The target is a bacterial cell division protein.

Target sequence: MTTITIETVIDAPPELCFELALDVDAHAESAAFSGERVVEPGRLSGVLQLGDLLTFEGRHFGFRQRFTTRIIEVDRPRRFVDAMVRGTFKRLRHVHEFHPADTGTLMRDILELDGLLGFLLKRHMQWFIQTKQQHLKDIIERRAVRSG

Starting antibody Fv, numbered sequentially along each chain: VH: QVQLTESGPGLVAPSQSLSITCTVSGFSLTDSTMHWVRQPPGKGLEWLVVIFKDGDAFYNSALKSRLSISKDNSKSQVFLKMNSLQTDDTAMYYCARRLTMEYWGQGTTLTVSS VL: DIELTQSPATLSVTPGDSVSLSCRASQSVRILFHWYQQKSHESPRLLIKYANRLQSGIPSRFSGSGSGTDFTLSINSVETEDFGMYFCQQSHFVPLTFGGGTKLEIK

A model of the two together, with the target as the first chain:
Amino acid sequence: MTTITIETVIDAPPELCFELALDVDAHAESAAFSGERVVEPGRLSGVLQLGDLLTFEGRHFGFRQRFTTRIIEVDRPRRFVDAMVRGTFKRLRHVHEFHPADTGTLMRDILELDGLLGFLLKRHMQWFIQTKQQHLKDIIERRAVRSG
Amino acid sequence: QVQLTESGPGLVAPSQSLSITCTVSGFSLTDSTMHWVRQPPGKGLEWLVVIFKDGDAFYNSALKSRLSISKDNSKSQVFLKMNSLQTDDTAMYYCARRLTMEYWGQGTTLTVSS
Amino acid sequence: DIELTQSPATLSVTPGDSVSLSCRASQSVRILFHWYQQKSHESPRLLIKYANRLQSGIPSRFSGSGSGTDFTLSINSVETEDFGMYFCQQSHFVPLTFGGGTKLEIK
Repeated sequence: MTTITIETVIDAPPELCFELALDVDAHAESAAFSGERVVEPGRLSGVLQLGDLLTFEGRHFGFRQRFTTRIIEVDRPRRFVDAMVRGTFKRLRHVHEFHPADTGTLMRDILELDGLLGFLLKRHMQWFIQTKQQHLKDIIERRAVRSG
Repeated sequence: QVQLTESGPGLVAPSQSLSITCTVSGFSLTDSTMHWVRQPPGKGLEWLVVIFKDGDAFYNSALKSRLSISKDNSKSQVFLKMNSLQTDDTAMYYCARRLTMEYWGQGTTLTVSS
Repeated sequence: DIELTQSPATLSVTPGDSVSLSCRASQSVRILFHWYQQKSHESPRLLIKYANRLQSGIPSRFSGSGSGTDFTLSINSVETEDFGMYFCQQSHFVPLTFGGGTKLEIK
């Protein structure tokens, strides 16, 4: 079992952070730096609900790869979980937590993977998730001023 | 310790342009959102503009044609430029930090008078 | 633009009284709504953020409630330092807007 944990402080209330973390368009924008895009199967737009699929296609280590996840738990606005149903890893479980904090929200992302990752792959995944969540933070903080 | 200090020319004539400066300490402008808010004498608060950590900005549409905001991260300064000043621009001008405006400067008075 | 209507405009009370200040938004601002205090010759001071979250350093006699369009700031047992102006503010829509204020004054 390999675990990767990323924490992000966001200047917005947990309810907004939670909503946008499930928004397909916000996901697509947060991952645009890597060339990743949302494709079939699953939702192409809107807000993910329990049981929904989301598929990303992107380039990792020079190869195009496709990952499909399913929302398997939702506890609004504190927590949701998605799990890989098709992709490179046998099991990947991603826990999204939203804790009230002095400035707004502490968003915690916990990735749990089967087996041991090689050092380079683990480092790449940590960088990718950290970068994506920094972009999502920027999206959320702008939306806290301009939603409507 | 977070501090914000506004400075400006104080008195200007109508139709002139000016720049008001907010100098900050205790945090980095690369990590924080900043606002400008004004208060005419004896009146309420009017939001002017927000600048995000990446330099993008949203303006009060009523004033957008006359306002611009910029910042110098290395000098820890935020600048508000106002054009085509009128006497009803007379107010106390504040800068404030974060989306919820939890830190405010002491303000600087701008008087527009001939 | 979102109008915030504060009532009453002035509230005269004796120290020790408990009071409620009202703010109504012209359309829903969800919980992206904040309360500020401004004493004479001072800058505004954030009291409550996101409708009901007490800002660090603010006395617990202050509390906020509401969501959508109707919001209330409550002060239990007003103290002499509480007299001054109170402003509500929404951050859901650009432009950000403030209410016209409620003056809390000694009776």

All structures and binding outcomes here are computer predictions, not measurements.

## Mutant 1: VH 53

Problem: Does swapping one positive side chain for another, VH p.Lys53Arg, matter in CDR-H2?

Solution: The mutant ranks better and becomes the reference. Arginine keeps lysine's salt bridge to target Asp138, adds a hydrogen bond to target Gln134 and lies against target Lys137. Its broader reach may help in this setting, though CDR-L3 also shifts toward target Arg146, so the gain need not be local.

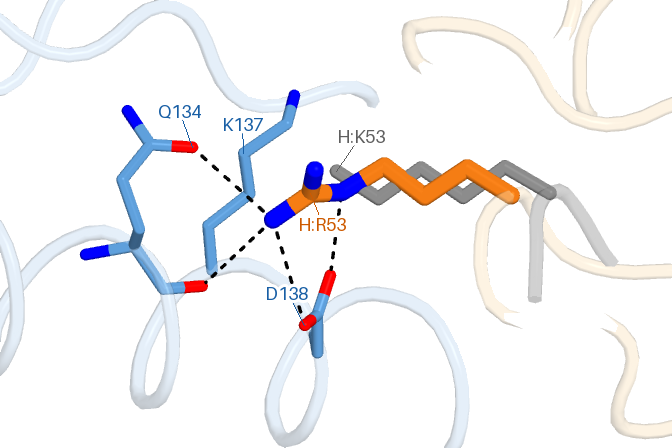
VH p.Lys53Arg, with the old side chain in gray, the new one in orange, and target Gln134, Lys137 and Asp138 in blue. Dashes in these pictures mark polar contacts in a single prediction; some don't hold up in repeat predictions, and the text doesn't count them.

## Mutant 2: VL 32

Problem: What does the more flexible side chain of VL p.Leu32Met do in CDR-L1?

Solution: The ranking is about the same, so the reference stays. Methionine rests against target Pro13, as leucine does, and also reaches target Leu16. The extra nonpolar contact brings no evident benefit.

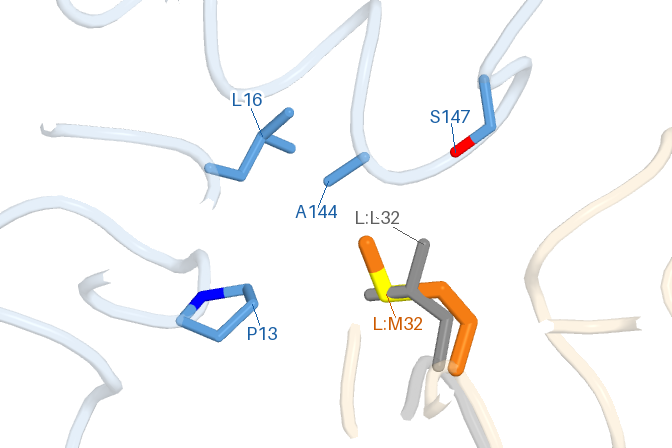
VL p.Leu32Met beside target Pro13, Leu16, Ala144 and Ser147.

## Mutant 3: VH 33 and 56

Problem: How does VH p.Thr33Ile + VH p.Asp56Glu, spanning CDR-H1 and CDR-H2, fare?

Solution: It is expected to be a stronger binder, and both mutations carry forward. VH Thr33 has no lasting target contact, whereas the larger, nonpolar isoleucine leans on target Glu141. VH Glu56 preserves aspartate's salt bridge to target Arg142 with a longer side chain. Either change could supply the gain.

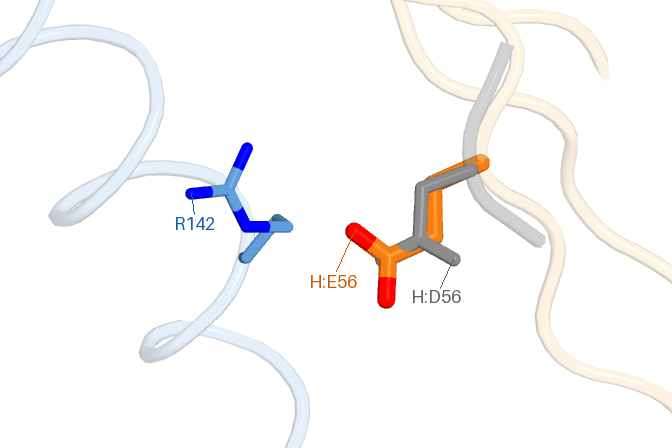
VH p.Asp56Glu with target Arg142.

## Mutant 4: VL 32

Problem: What happens when VL p.Leu32Met is made on this updated reference?

Solution: Again the ranking hardly moves, and leucine stays. Methionine retains the contact with target Pro13 and this time extends to target Ala144. The position seems to accept either hydrophobic residue.

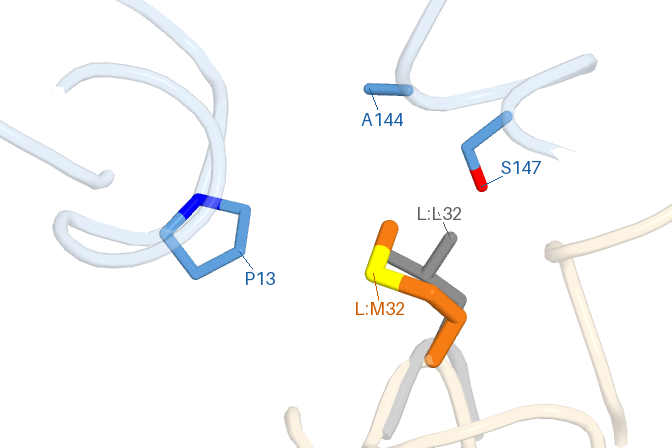
VL p.Leu32Met among target Pro13, Ala144 and Ser147.

## Mutant 5: CDR-H2, CDR-H3 and CDR-L1

Problem: What follows from VH p.Phe52Ile + VH p.Leu99Val + VL p.Arg30Asn + VL p.Ile31Val?

Solution: This mutant ranks far worse and is dropped. In the reference, VH Phe52 lies against target Arg142, while VH Leu99 touches target Asp11 and Glu141 and hydrogen-bonds to the former through its backbone. VL Arg30 forms a salt bridge with target Glu19, and VL Ile31 meets target Pro13.

Every replacement is smaller, and one removes a charge, plausibly loosening several parts of the interface together. The mutant cannot be placed reliably on the target, so its contacts are unknown and no single mutation can be blamed.

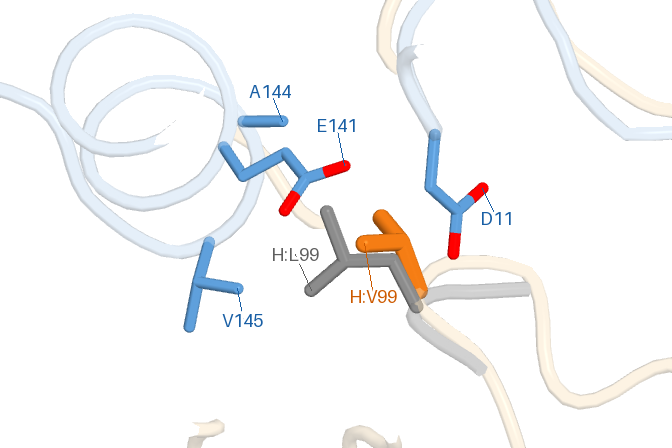
VH p.Leu99Val with target Asp11, Glu141, Ala144 and Val145.

## Mutant 6: VH 52

Problem: What is the effect of trading a CDR-H2 aromatic ring for a charge, with VH p.Phe52Arg?

Solution: A far weaker binder is expected, and phenylalanine stays. The mutation removes the ring resting on target Arg142 and would put a positive charge beside that arginine. Repulsion and lost packing are reasonable inferences, but there is no trustworthy bound structure to check them against.

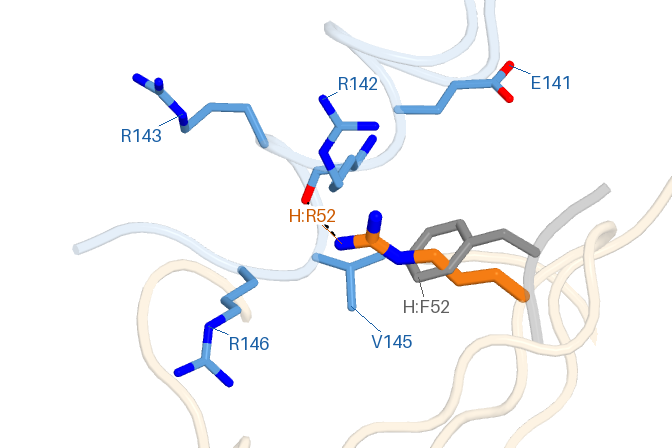
VH p.Phe52Arg with target Glu141, Arg142, Arg143, Val145 and Arg146.

## Mutant 7: VL 50 and 53

Problem: How does moving a tyrosine along CDR-L2, through VL p.Tyr50Ile + VL p.Arg53Tyr, affect the design?

Solution: The pair ranks far worse and is discarded. In the reference, VL Tyr50 covers target Ala12 and Pro13, and VL Arg53 hydrogen-bonds to the backbone of target Gly104. Aromatic rings sit well against proline, so isoleucine may be a poor substitute, but losing arginine could matter too. The mutant's binding geometry is too uncertain to tell.

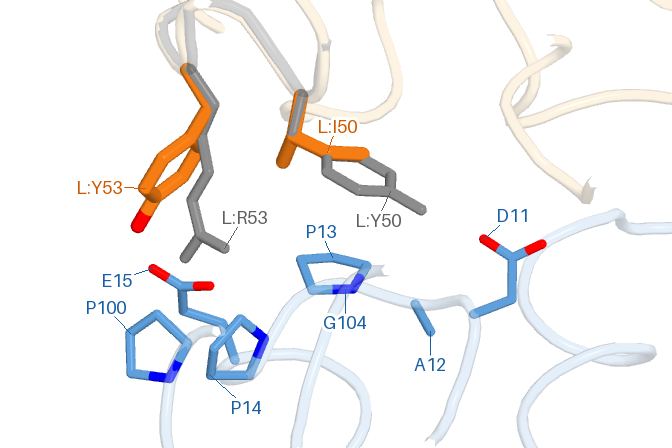
VL p.Tyr50Ile + VL p.Arg53Tyr overlaid on the reference pose, with target Asp11 through Glu15, Pro100 and Gly104.

## Mutant 8: CDR1 and CDR3 of both chains

Problem: Where does VH p.Thr30Ser + VH p.Thr100Ser + VL p.Leu32Met + VL p.Val94Thr rank?

Solution: It ranks better, and all four mutations enter the reference. Neither VH position holds a steady target contact before or after. VL Met32 keeps target Pro13 and adds target Ala144. VL Thr94 retains valine's backbone hydrogen bond with target Arg146 and its contact with target Ser147, but stops packing against that arginine.

Threonine may suit this polar tail of the target, and the serines could adjust their loops. Methionine alone makes little difference in earlier references, and the contacts do not reveal the source of the gain.

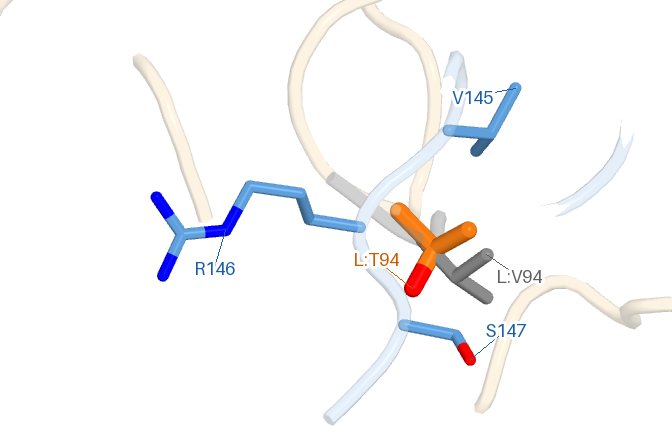
VL p.Val94Thr alongside target Val145, Arg146 and Ser147.

## Mutant 9: VH 58 and 102

Problem: What comes of shortening side chains in CDR-H2 and CDR-H3 with VH p.Phe58Leu + VH p.Glu102Ala?

Solution: The result is expected to be a stronger binder and becomes the reference. VH Glu102 sits near target Asp102, another negative charge. Alanine withdraws from that encounter, and VH Arg98 gains a hydrogen bond to the same aspartate's backbone. VH Leu58 keeps phenylalanine's contact with target Val145 but gives up target Ser147. Relief of repulsion is a likely explanation, although neither mutation is tested alone.

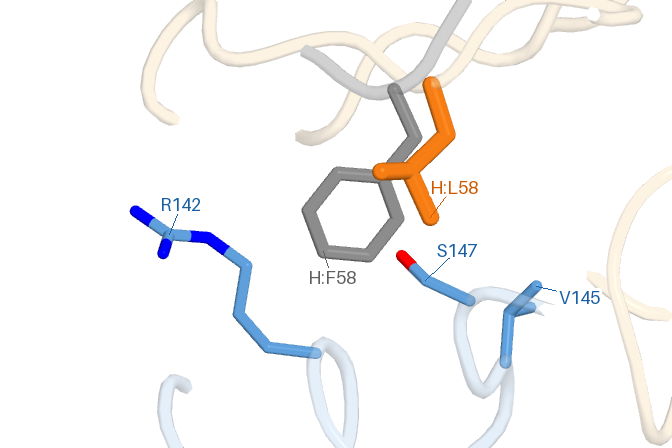
VH p.Phe58Leu near target Arg142, Val145 and Ser147.

## Mutant 10: VH 53

Problem: What happens when VH p.Arg53Lys restores the starting residue?

Solution: The two designs rank about equally, and arginine is retained. Both residues form a salt bridge with target Asp138 and sit near the like charge of target Lys137, though only arginine nestles against that lysine. Arginine's earlier advantage apparently depends on the surrounding sequence.

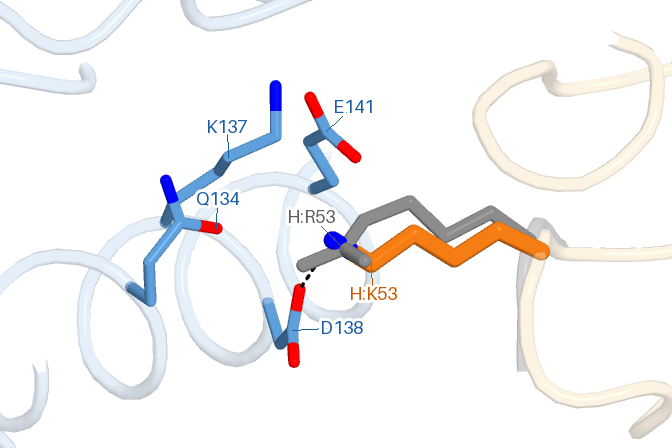
VH p.Arg53Lys with target Gln134, Lys137, Asp138 and Glu141.

## Mutant 11: VL 49 and 96

Problem: How does VL p.Lys49Asp + VL p.Leu96Phe, in the framework and CDR-L3, compare with the reference?

Solution: It ranks far worse, and neither mutation is kept. VL Lys49 holds target Asp102 through a salt bridge and a hydrogen bond to its backbone. Aspartate loses both and brings a negative charge to an acidic neighborhood. VL Phe96 presses on target Val145, which leucine only grazes, while VH Phe52 loses contact with target Glu141 and Val145. Charge reversal is a plausible cause, but crowding by the new ring may contribute.

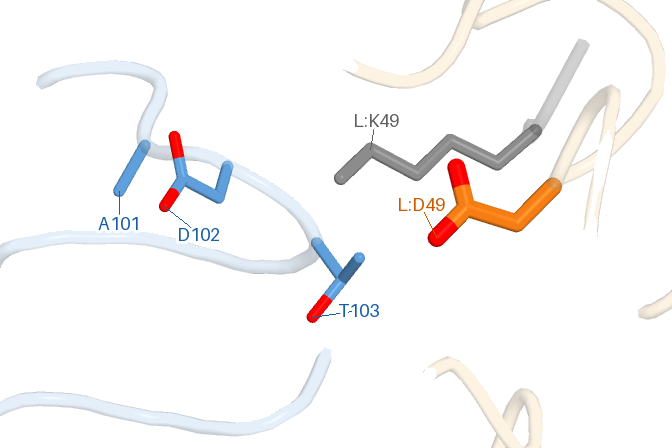
VL p.Lys49Asp with target Ala101, Asp102 and Thr103.

## Mutant 12: VH 33 and 98

Problem: What does VH p.Ile33Val + VH p.Arg98Lys do in CDR-H1 and CDR-H3?

Solution: This mutant is expected to be a weaker binder, so the reference stands. Valine only brushes target Asp11 and Glu141, where isoleucine fits closely. Lysine settles against target Asp11, giving up arginine's salt bridge to target Asp102 and hydrogen bonds to target Asp102 and Thr103. Both swaps preserve chemical class yet lose contacts, and this pair alone cannot show which matters.

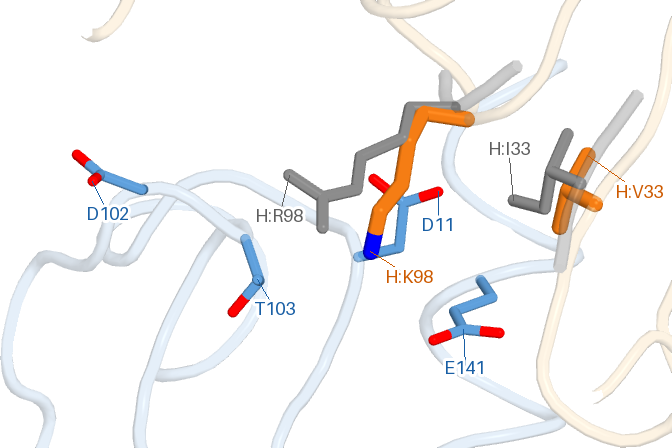
VH p.Ile33Val + VH p.Arg98Lys with target Asp11, Asp102, Thr103 and Glu141.

## Mutant 13: VL 53 and 56

Problem: How does the design respond to VL p.Arg53Gln + VL p.Ser56Gly in CDR-L2?

Solution: It ranks worse, and the pair is set aside. In the current reference, VL Arg53 lies against target Pro14 and Pro100 and forms a salt bridge with target Glu15. The shorter, neutral glutamine merely skims target Pro14, which may explain the decline. VL position 56 scarcely reaches target Asp102 with either residue, though glycine could loosen the loop. VH Arg98 also loses its polar contacts.

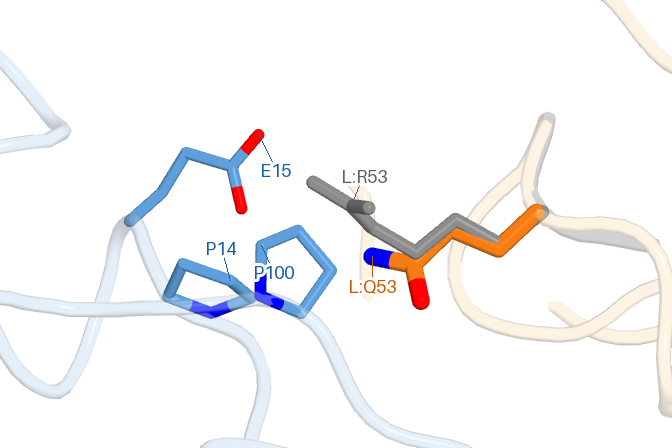
VL p.Arg53Gln beside target Pro14, Glu15 and Pro100.

## Mutant 14: VH 54

Problem: What results when VH p.Asp54Trp replaces a CDR-H2 acid with a large ring?

Solution: Predicted binding is essentially unchanged, and aspartate stays. The salt bridge to target Arg142 gives way to tryptophan packing against target Asp138 and Arg142, while VH Arg53 gains a salt bridge to target Glu141. These gains may offset the losses.

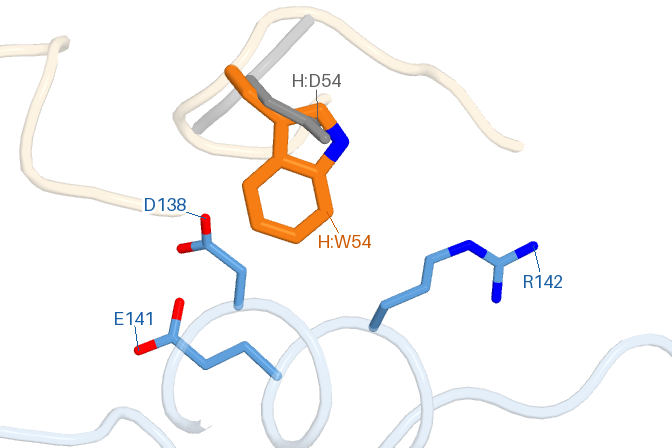
VH p.Asp54Trp with target Asp138, Glu141 and Arg142.

## Mutant 15: VH 98

Problem: What does a short, neutral side chain do in CDR-H3, with VH p.Arg98Asn?

Solution: The mutant ranks about level with the reference and is not adopted. Asparagine touches target Asp11 and loses arginine's bonds to target Asp102 and Thr103, so those bonds appear dispensable. This points toward VH p.Ile33Val as the cost in mutant 12, although lysine could carry a penalty of its own.

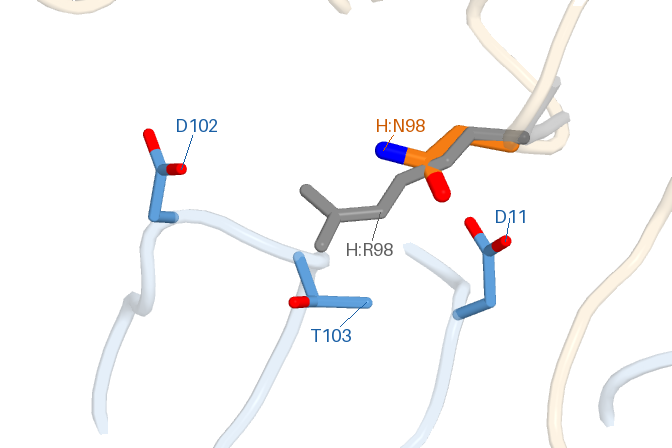
VH p.Arg98Asn with target Asp11, Asp102 and Thr103.

## The resulting design

The best design is mutant 9, which ranks far better than the start and accumulates the mutations of mutants 1, 3, 8 and 9.

Final sequence: VH: QVQLTESGPGLVAPSQSLSITCTVSGFSLSDSIMHWVRQPPGKGLEWLVVIFRDGEALYNSALKSRLSISKDNSKSQVFLKMNSLQTDDTAMYYCARRLSMAYWGQGTTLTVSS VL: DIELTQSPATLSVTPGDSVSLSCRASQSVRIMFHWYQQKSHESPRLLIKYANRLQSGIPSRFSGSGSGTDFTLSINSVETEDFGMYFCQQSHFTPLTFGGGTKLEIK

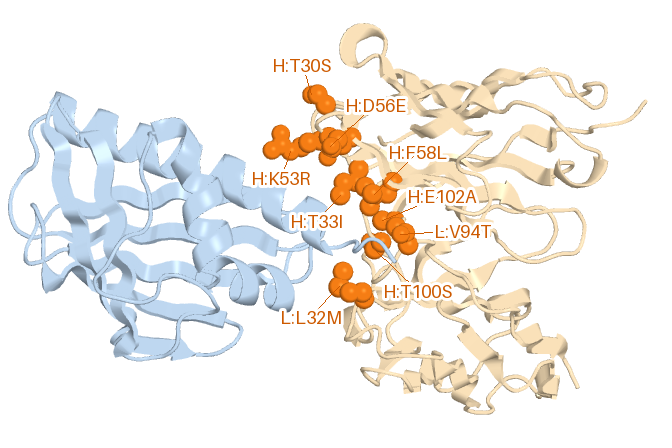
The final complex, with the target in pale blue, the binder in pale orange, and side chains that differ from the start as orange spheres.

## What this target wants

Along the target helix bearing Asp138, Glu141 and Arg142, the predictions favor an aromatic VH Phe52, with a hydrophobic VH Ile33 and a positive residue at VH 53. Acids at VH 54 and 56 pair with target Arg142, though tryptophan serves comparably at VH 54.

Around target Pro13, the favored design supplies the ring of VL Tyr50 and nonpolar residues at VL 31 and 32. VL Arg30 and VL Arg53 flank them, meeting target Glu19 and Glu15 respectively. Near target Asp102, the predictions favor a positive VL Lys49 and a small, neutral residue at VH 102, while VH 98 need not be charged. Backbone hydrogen bonds join VH Leu99 to target Asp11 and CDR-L3 to the target's tail.

The predictions argue against arginine at VH 52 and, less certainly because the mutations come in groups, against acids facing target Asp102, replacing VL Tyr50 or VL Arg53, and shrinking several contact residues at once.